Engineer: The target is an archaeal Trm112p-like protein: MMFRLMDLLACPICKSFPLKLLIFKKGESRKVGKPPKCEEYCGYDGKSVSELDRLHCDICAKVEIIDGMLICPSCGRWYPIEEEIPRMMPDEFREKDEELKFLKKHASAIPSEILMNGKPFHL

The starting binder is a nanobody: QVQLQESGGGLVQAGGSLTLSCAVSGLTFEAWDMGWFRQAPGKEREFVAAINADGDRTYYTDSVKGRFTISRDNAKNTVFLQMNSLKPEDTAVYYCAAEPKIYGRNYDFRKNYDYWGQGTQVTVSS

Co-folded model of the target and the binder:
């Protein structure tokens, strides 16, 4: 997943945009050529594009988000990013045991509030 | 287990220098913002300095600007506080603290840290 995708992603339940981002593991991007520009939200700086004097798109485009978490600021749901793929599924398609395995795997990088009280699943 | 362990405190004369270290274990250190706080006897714990997870942004309380420098080494899971031109008013127990880096959150780097060390005493004599 690239930071640029934060300009496109909304909560699948409440449609809130932008989402919050946690990064657990990152690597170097394999993509070549000119990255698409963000229109509304800069995921790298965590702010609206209109609030920024200066963009860091050359630095931003070099980062691949391997593992992480997306958080809806409206409803408080979290969504896993695994092996470069955000898993933004409705609750009925999420398997509790697998979601708890994700939380346990990344517990050292996850805020205690999400580990203990996160939606739809917590430890 | 999450552990934050401060070291490098001690007794120093006014105008002197100390370097504090905080070794962090049990966290994915590069995913966490780090801070230093201090508490003098009979006073509330106060913010001293913070450094973001990437190490490219630092914050200081006004009374330490230009004298103290926060830094981090993500390869060693360690955050540092270089304290120069020390004053008797800097006498306190110094604590390191950790909070997760969340992109898109409005932080108050002076508050809301999840994990805390046990502290190291710094005493500045006149």
């Amino acid at each position: 997943m690239m930071f640029r995708l934060m300009d496109l992603l909304a909560c699948p339940i409440c449609k809130s945009f932008p989402l919050k981002l946690l990064i657990f593991k990152k690597g170097e991007s394999r993509k070549v050529g000119k990255p698409p520009k963000c229109e509304e939200y800069c995921g790298y700086d965590g702010k609206s594009v209109s609030e920024l004097d200066r963009l860091h798109c050359d630095i931003c485009a070099k980062v691949e988000i391997i593992d992480g978490m997306l958080i809806c600021p409206s409803c408080g749901r979290w969504y896993p990013i695994e092996e470069e793929i955000p898993r933004m599924m409705p609750d009925e398609f999420r398997e509790k045991d697998e979601e708890l395995k994700f939380l346990k795997k990344h517990a050292s990088a996850i805020p205690s509030e999400i580990l203990m009280n996160g939606k739809p699943f917590h430890l | 287990q999450v552990q934050l362990q401060e070291s490098g405190g001690g007794l120093v004369q006014a105008g002197g220098s100390l370097t504090l270290s905080c070794a962090v274990s049990g966290l994915t250190f590069e995913a966490w913002d780090m801070g230093w706080f201090r508490q003098a006897p009979g006073k509330e714990r106060e913010f001293v300095a913070a450094i973001n997870a990437d190490g490219d942004r630092t914050y200081y309380t006004d009374s330490v600007k230009g004298r103290f420098t926060i830094s981090r080494d993500n390869a060693k899971n360690t955050v540092f506080l270089q304290m120069n031109s020390l004053k008797p008013e800097d006498t306190a127990v110094y604590y390191c603290a950790a909070e997760p880096k969340i992109y898109g959150r409005n932080y108050d780097f002076r508050k809301n840290y999840d994990y805390w060390g046990q502290g190291t005493q710094v005493t500045v004599s006149s």

Where do they meet?

Analyst: Binder CDR1 meets a target helix at Ser108 and Ala109, while CDR3 lies along the target strand from Lys20 to Ile23 and against Pro111. CDR2 forms salt bridges with target Lys26 and Asp45. Numbering is sequential along each chain, without an antibody scheme. All structures and binding effects here are model predictions, not experimental findings.

Engineer: Would a binder variant with Leu27 to Met, Thr28 to Ser and Pro100 to Trp outcompete the start?

Analyst: No, it is predicted to lose badly, with no reliable pose. Binder Pro100 originally rests on target Pro111, and Thr28 hydrogen-bonds to target Ser108. Tryptophan may be too bulky there, though no mutation is isolated.

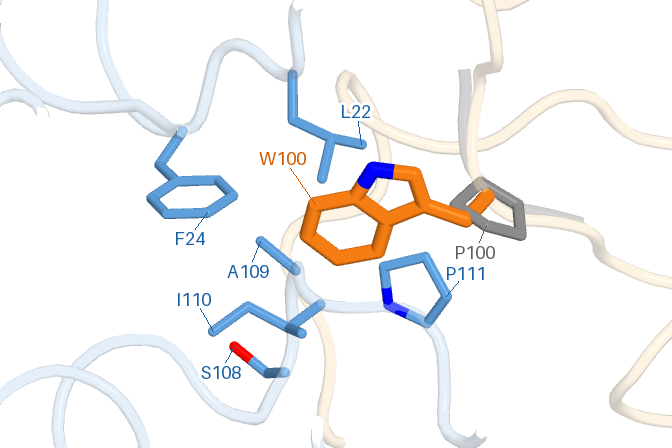
Pro100 to Trp overlaid near target Pro111, with the old side chain gray, the new orange and target residues blue. In every panel, a dashed line is a polar contact in that particular model; a bond that most other predictions lack is treated as absent in the text.

Engineer: Is Tyr115 to Arg predicted to be an improvement?

Analyst: Yes, and it becomes the baseline. The tyrosine has no lasting contact, whereas arginine, a long hydrogen-bond donor, reaches the backbone of target Ile110. Binder Asp114 also gains hydrogen bonds to target Ser112, and binder Arg105 settles against target Lys20.

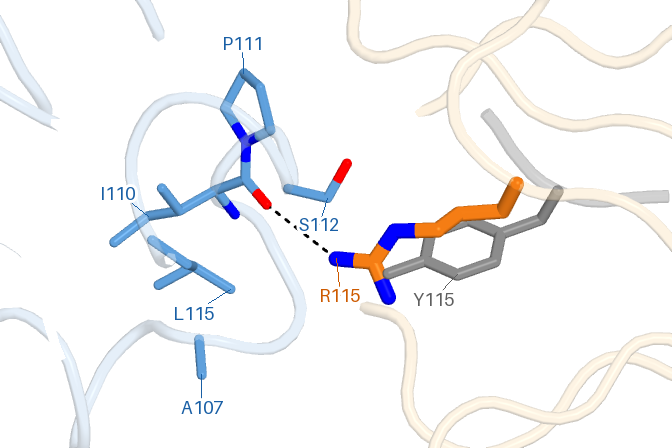
Tyr115 to Arg beside target Ile110 and Ser112.

Engineer: Are Leu27 to Ile, Arg105 to Tyr and Arg115 to Gly bad news for binding?

Analyst: Yes, very bad in the prediction, which cannot place the binder confidently. Glycine has no side chain to reach target Ile110, but disturbed packing at target Ser108 and Lys20 could also matter.

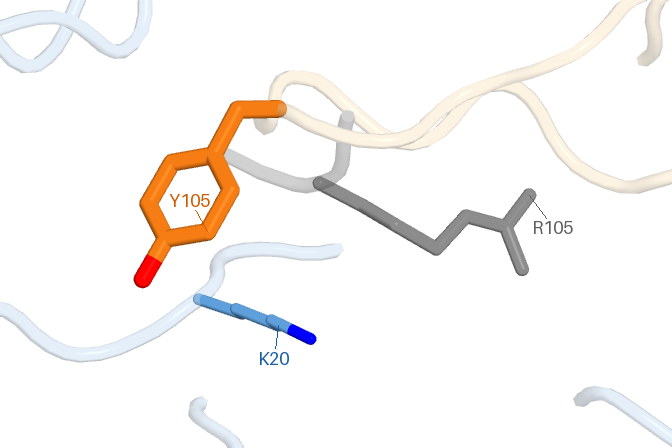
Arg105 to Tyr overlaid near target Lys20.

Engineer: What consequence do Thr28 to Tyr, Tyr103 to Arg and Asp114 to Ile have?

Analyst: Predicted binding becomes much weaker, and the pose is uncertain. Baseline Tyr103 occupies a hydrophobic patch of target Phe3, Leu21, Ile23 and Tyr44, which probably suits charged arginine poorly. Isoleucine also lacks a polar side chain for target Ser112.

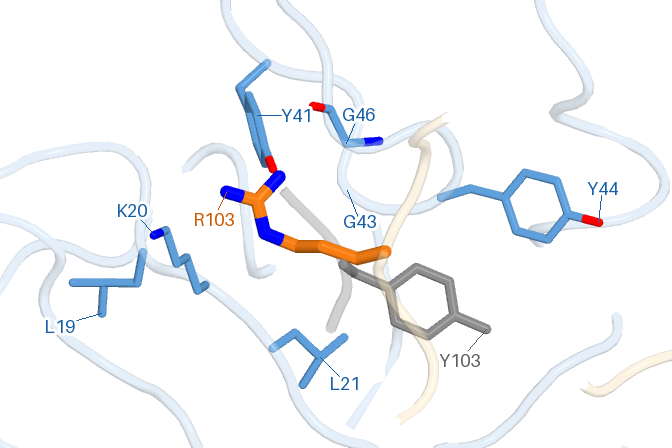
Tyr103 to Arg overlaid near target Leu21 and Tyr44.

Engineer: Would you expect Arg105 to His, Asp114 to Ser and Arg115 to Glu to loosen the hold?

Analyst: Yes, the modelled hold loosens. Histidine adds a hydrogen bond to target Lys20, but binder positions 114 and 115 let go of target Ile110 through Ser112. That loss seems to outweigh the gains, including new CDR2 contacts.

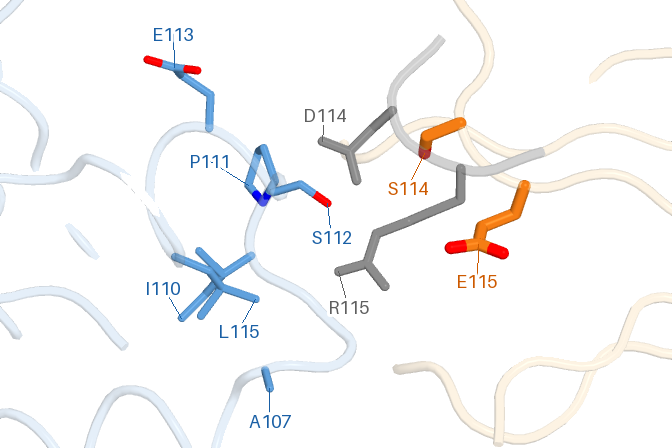
Asp114 to Ser and Arg115 to Glu near target Ile110 through Ser112.

Engineer: Any binding benefit from Lys101 to Asn, Ile102 to Tyr and Gly104 to Tyr?

Analyst: Yes, a predicted benefit, and all three carry forward. Binder Tyr102 keeps target Lys20 and Leu22, adding Ile71 and a backbone bond with Leu21. Binder Tyr104 takes over the hydrophobic patch, while Tyr103 shifts to target Lys20. The added aromatic surface plausibly helps, as binder position 101 still only grazes the target.

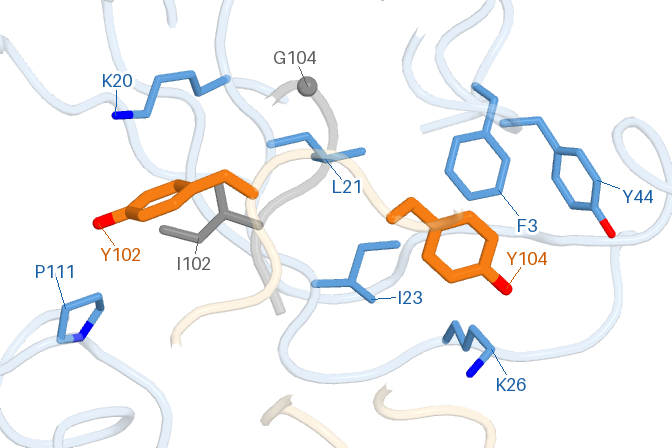
Ile102 to Tyr and Gly104 to Tyr near target Phe3, Lys20 and Tyr44.

Engineer: Would Gly26 to Asn, Tyr102 to Leu and Tyr104 to Ile outcompete this baseline?

Analyst: No, that variant is expected to lose heavily. Leucine retains only target Leu22, and isoleucine touches target Lys20 instead of the patch. Binder position 26 stays marginal. Hydrophobicity alone apparently cannot replace the rings.

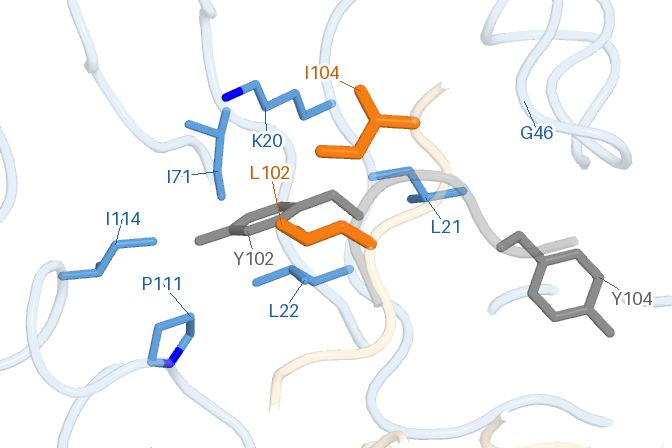
Tyr102 to Leu and Tyr104 to Ile near target Lys20 and Leu22.

Engineer: Are Leu27 to Gly, Tyr103 to Thr and Asn106 to Asp predicted to improve things?

Analyst: No, they are a large step backward, without a dependable pose. Baseline Tyr103 contacts target Lys20, and Asn106 bonds to the backbone of target Asp45 and Gly46. A new negative charge beside that aspartate may be repelled.

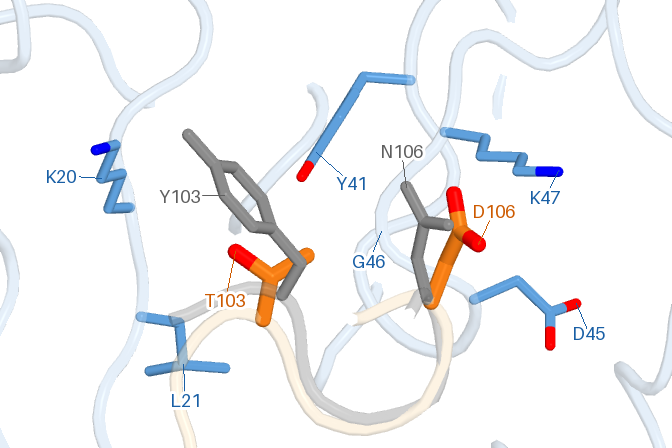
Tyr103 to Thr and Asn106 to Asp near target Lys20 and Asp45.

Engineer: Is it bad news to combine Leu27 to Ile, Pro100 to Leu and Tyr102 to Phe?

Analyst: Yes, predicted binding suffers greatly, and no clear pose emerges. The binder loses its rigid proline against target Pro111 and the hydroxyl of the ring on target Lys20, Leu22 and Ile71. The mutations' separate effects are unknown.

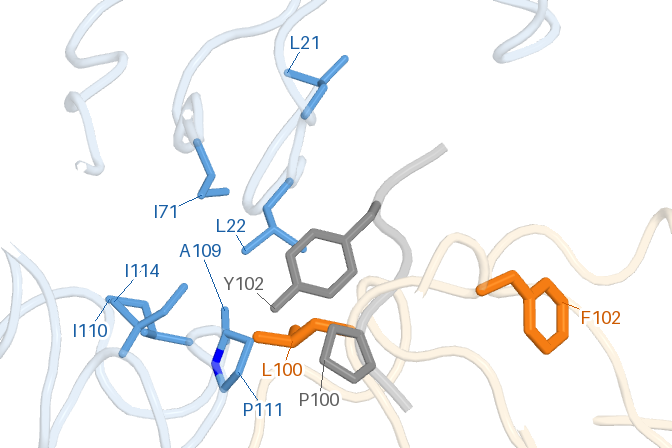
Tyr102 to Phe and Pro100 to Leu overlaid near target Leu22 and Pro111.

Engineer: What follows from Thr28 to Arg, Tyr103 to His and Tyr104 to Gly?

Analyst: Computed binding becomes much weaker. Glycine vacates the hydrophobic patch and histidine moves in, while arginine adds a hydrogen bond to target His106. These contacts don't readily explain so large a drop, though the smaller, more polar ring may fill the patch poorly.

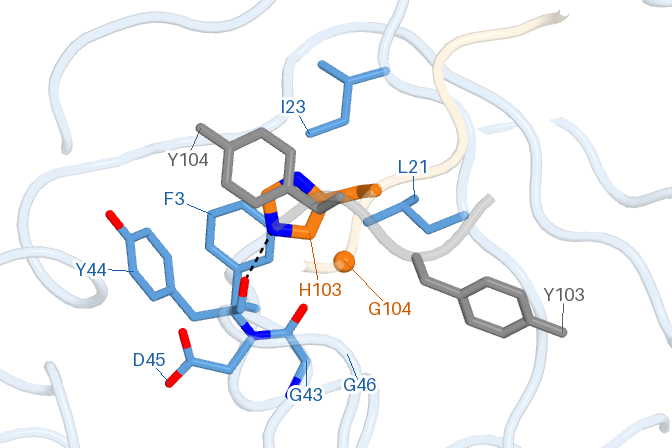
Tyr103 to His and Tyr104 to Gly near target Phe3, Ile23 and Tyr44.

Engineer: Would Leu27 to Pro, Ala31 to Phe and Arg105 to Asn loosen the hold?

Analyst: Yes, sharply in the model, leaving the placement unresolved. Baseline Arg105 now forms a salt bridge with target Asp45, which neutral asparagine cannot keep. Proline and bulky phenylalanine might also distort CDR1.

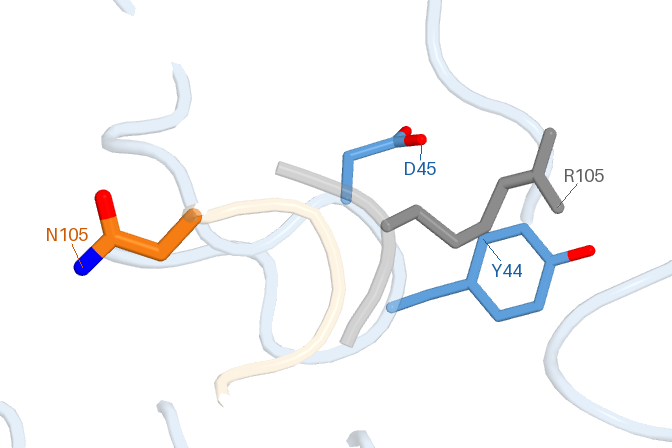
Arg105 to Asn overlaid near target Tyr44 and Asp45.

Engineer: Any benefit from Ala31 to Val, Arg105 to Tyr and Asp114 to Glu?

Analyst: Yes, a predicted benefit, making this the baseline. Valine fits against target Ile23, Phe24 and Ala109, which alanine hardly reaches. Tyrosine trades the salt bridge for packing against target Pro18, Tyr41 and Lys47, and glutamate keeps the bonds to target Ser112. Arg105 to Tyr also appears in an earlier losing variant, so its value may depend on context.

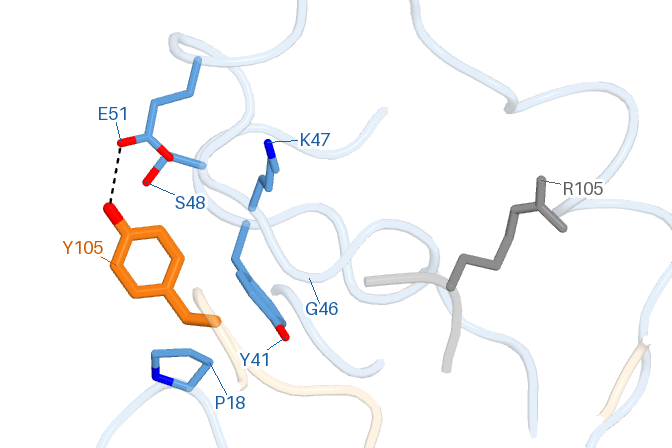
Arg105 to Tyr near target Pro18, Tyr41 and Lys47, with the old binder overlaid.

Engineer: Would Thr28 to Lys, Glu99 to Lys and Lys111 to Val outcompete that?

Analyst: Yes, they are predicted to, and all join the baseline. Binder Lys28 keeps the backbone bond with target Ser108 and reaches the backbone of target Phe24, although binder Val31 loses target Ile23. Binder positions 99 and 111 make no persistent contact before or after, so any contribution from them is probably indirect.

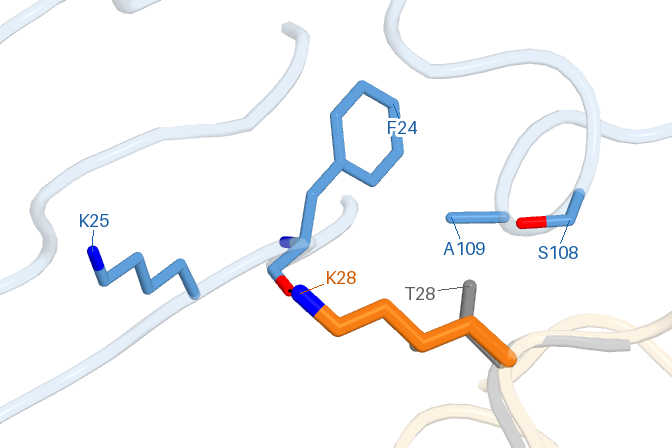
Thr28 to Lys near target Phe24 and Ser108.

Engineer: Is Tyr103 to Asp alone a predicted improvement?

Analyst: No, a major step backward. In this baseline, binder Tyr103 is back in the hydrophobic patch, with a backbone bond to target Leu21. Aspartate merely brushes target Gly46, and binder Tyr104 loses its current contacts with target Pro18, Leu19 and Pro73. The ring seems both to fill the patch and to position its neighbor.

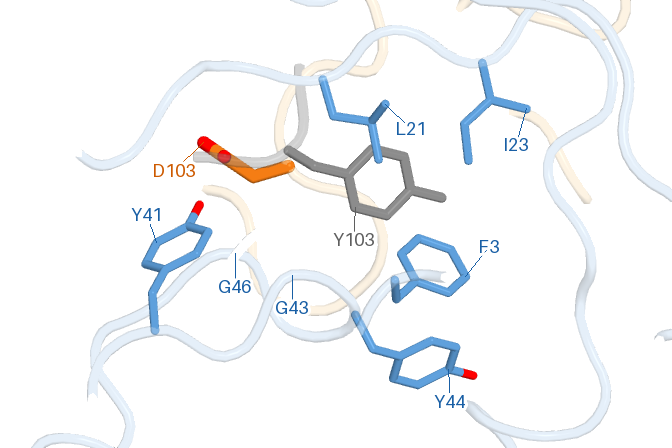
Tyr103 to Asp near target Phe3, Leu21, Ile23 and Tyr44.

Engineer: Are Arg57 to Pro, Pro100 to Ser and Tyr105 to Arg bad news?

Analyst: Yes, the prediction is far worse, with no trustworthy pose. Each replaces a working contact: the salt bridge to target Asp45, the packing against target Pro111, and a tyrosine that now also hydrogen-bonds to target Ser48. Any could contribute.

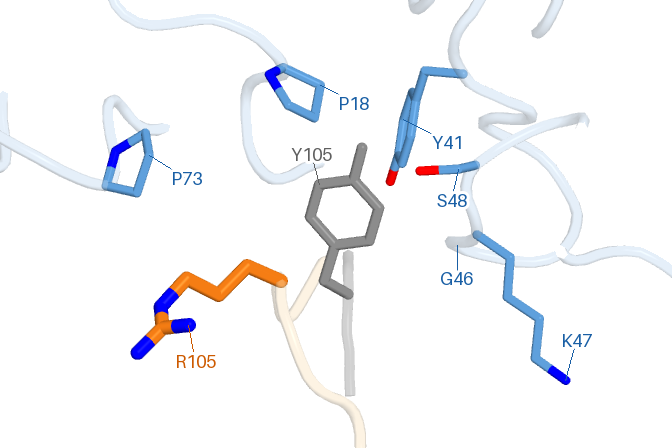
Tyr105 to Arg overlaid near target Pro18, Tyr41 and Ser48.

Engineer: What do Pro100 to Lys, Tyr102 to Gln and Tyr104 to Phe do to binding?

Analyst: It is predicted to weaken greatly, with no settled pose. Flexible polar chains replace the rings facing target Pro111 and Leu22, probably a poor match for nonpolar surfaces. The effect of removing binder Tyr104's hydroxyl cannot be separated out.

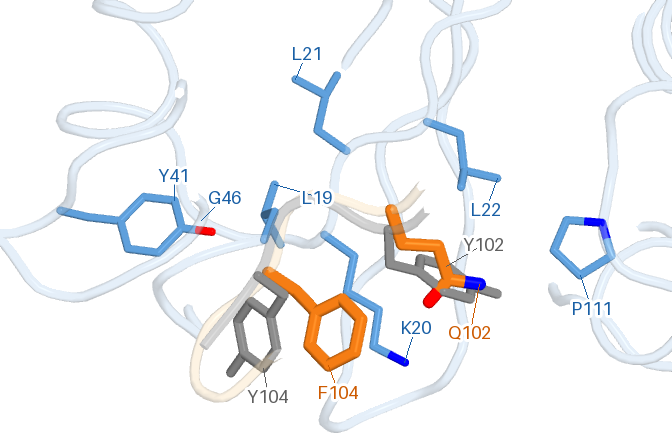
Tyr102 to Gln and Tyr104 to Phe near target Leu19, Lys20 and Leu22.

Engineer: Would you expect Asp56 to Tyr, Asn101 to Phe and Tyr104 to Asp to loosen the hold?

Analyst: Yes, the modelled hold loosens greatly. Neither new ring gains a real contact. Binder Asp104 keeps target Lys20 but gives up Pro18, Leu19 and Pro73, nonpolar residues unlikely to welcome a carboxylate. The salt bridge to target Lys26 and the bond to target Ser48 also disappear.

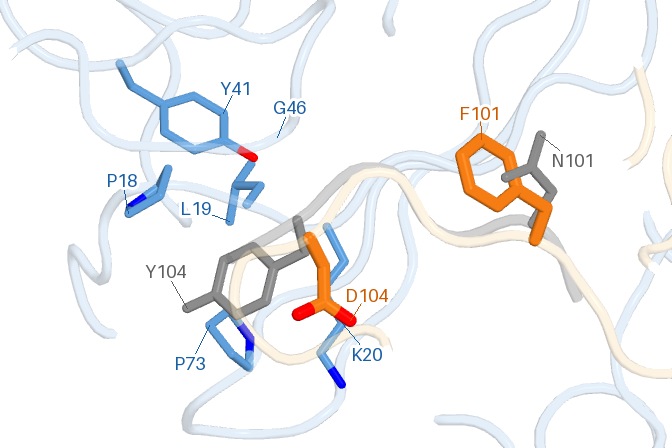
Tyr104 to Asp and Asn101 to Phe, with target Pro18, Lys20 and Pro73.

Engineer: Any benefit from Tyr102 to His, Tyr105 to Asn and Glu114 to Gly?

Analyst: None. They are a severe predicted liability, and the pose is in doubt. Smaller polar residues probably cover target Leu22 and Tyr41 less well, and glycine has no carboxylate for target Ser112.

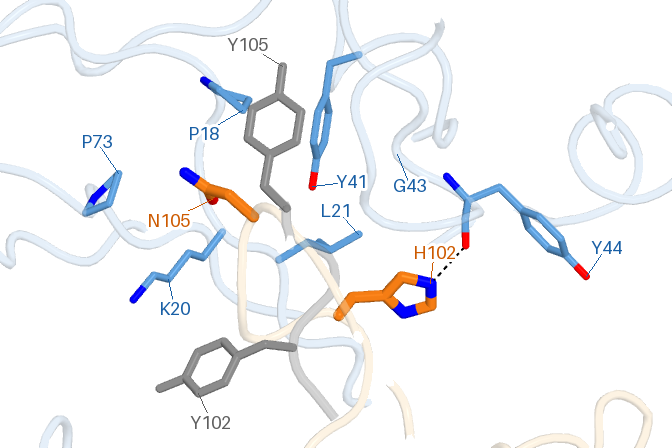
Tyr105 to Asn and Tyr102 to His near target Pro18, Lys20 and Tyr41.

Engineer: Which design is best overall?

Analyst: The baseline carrying Lys28, Val31, Lys99, Asn101, Tyr102, Tyr104, Tyr105, Val111, Glu114 and Arg115. It is predicted to be far better than the start, with a confidently modelled interface: QVQLQESGGGLVQAGGSLTLSCAVSGLKFEVWDMGWFRQAPGKEREFVAAINADGDRTYYTDSVKGRFTISRDNAKNTVFLQMNSLKPEDTAVYYCAAKPNYYYYNYDFRVNYERWGQGTQVTVSS

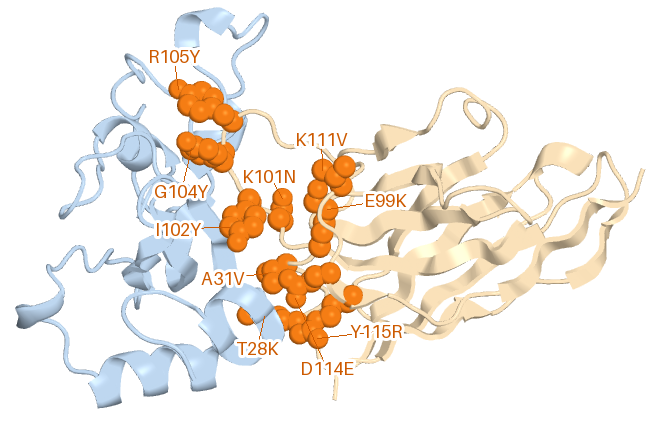
The final complex, target pale blue and binder pale orange, with mutated side chains as orange spheres.

Engineer: What does this target want from a binder?

Analyst: The predictions favor a run of aromatic rings in CDR3. Binder Tyr103 has the clearest support, covering target Phe3, Leu21, Ile23 and Tyr44. Beside it, Tyr102 covers target Leu22 and Ile71, Tyr104 target Leu19 and Pro73, and Tyr105 target Pro18 and Tyr41.

Around that core, they favor binder Pro100 against target Pro111, an acid at binder 114 for target Ser112, and arginine at binder 115, which helps as a lone mutation. Binder Lys28, Val31 and Trp32 meet the target helix, while binder Asp54 and Arg57 pair with target Lys26 and Asp45.

They disfavor shrinking or charging the CDR3 tyrosines, replacing binder Pro100 and removing the acid at binder 114. Every variant altering binder Leu27 also loses, despite its marginal contact. Apart from Tyr103 to Asp, these warnings rest on combined mutations.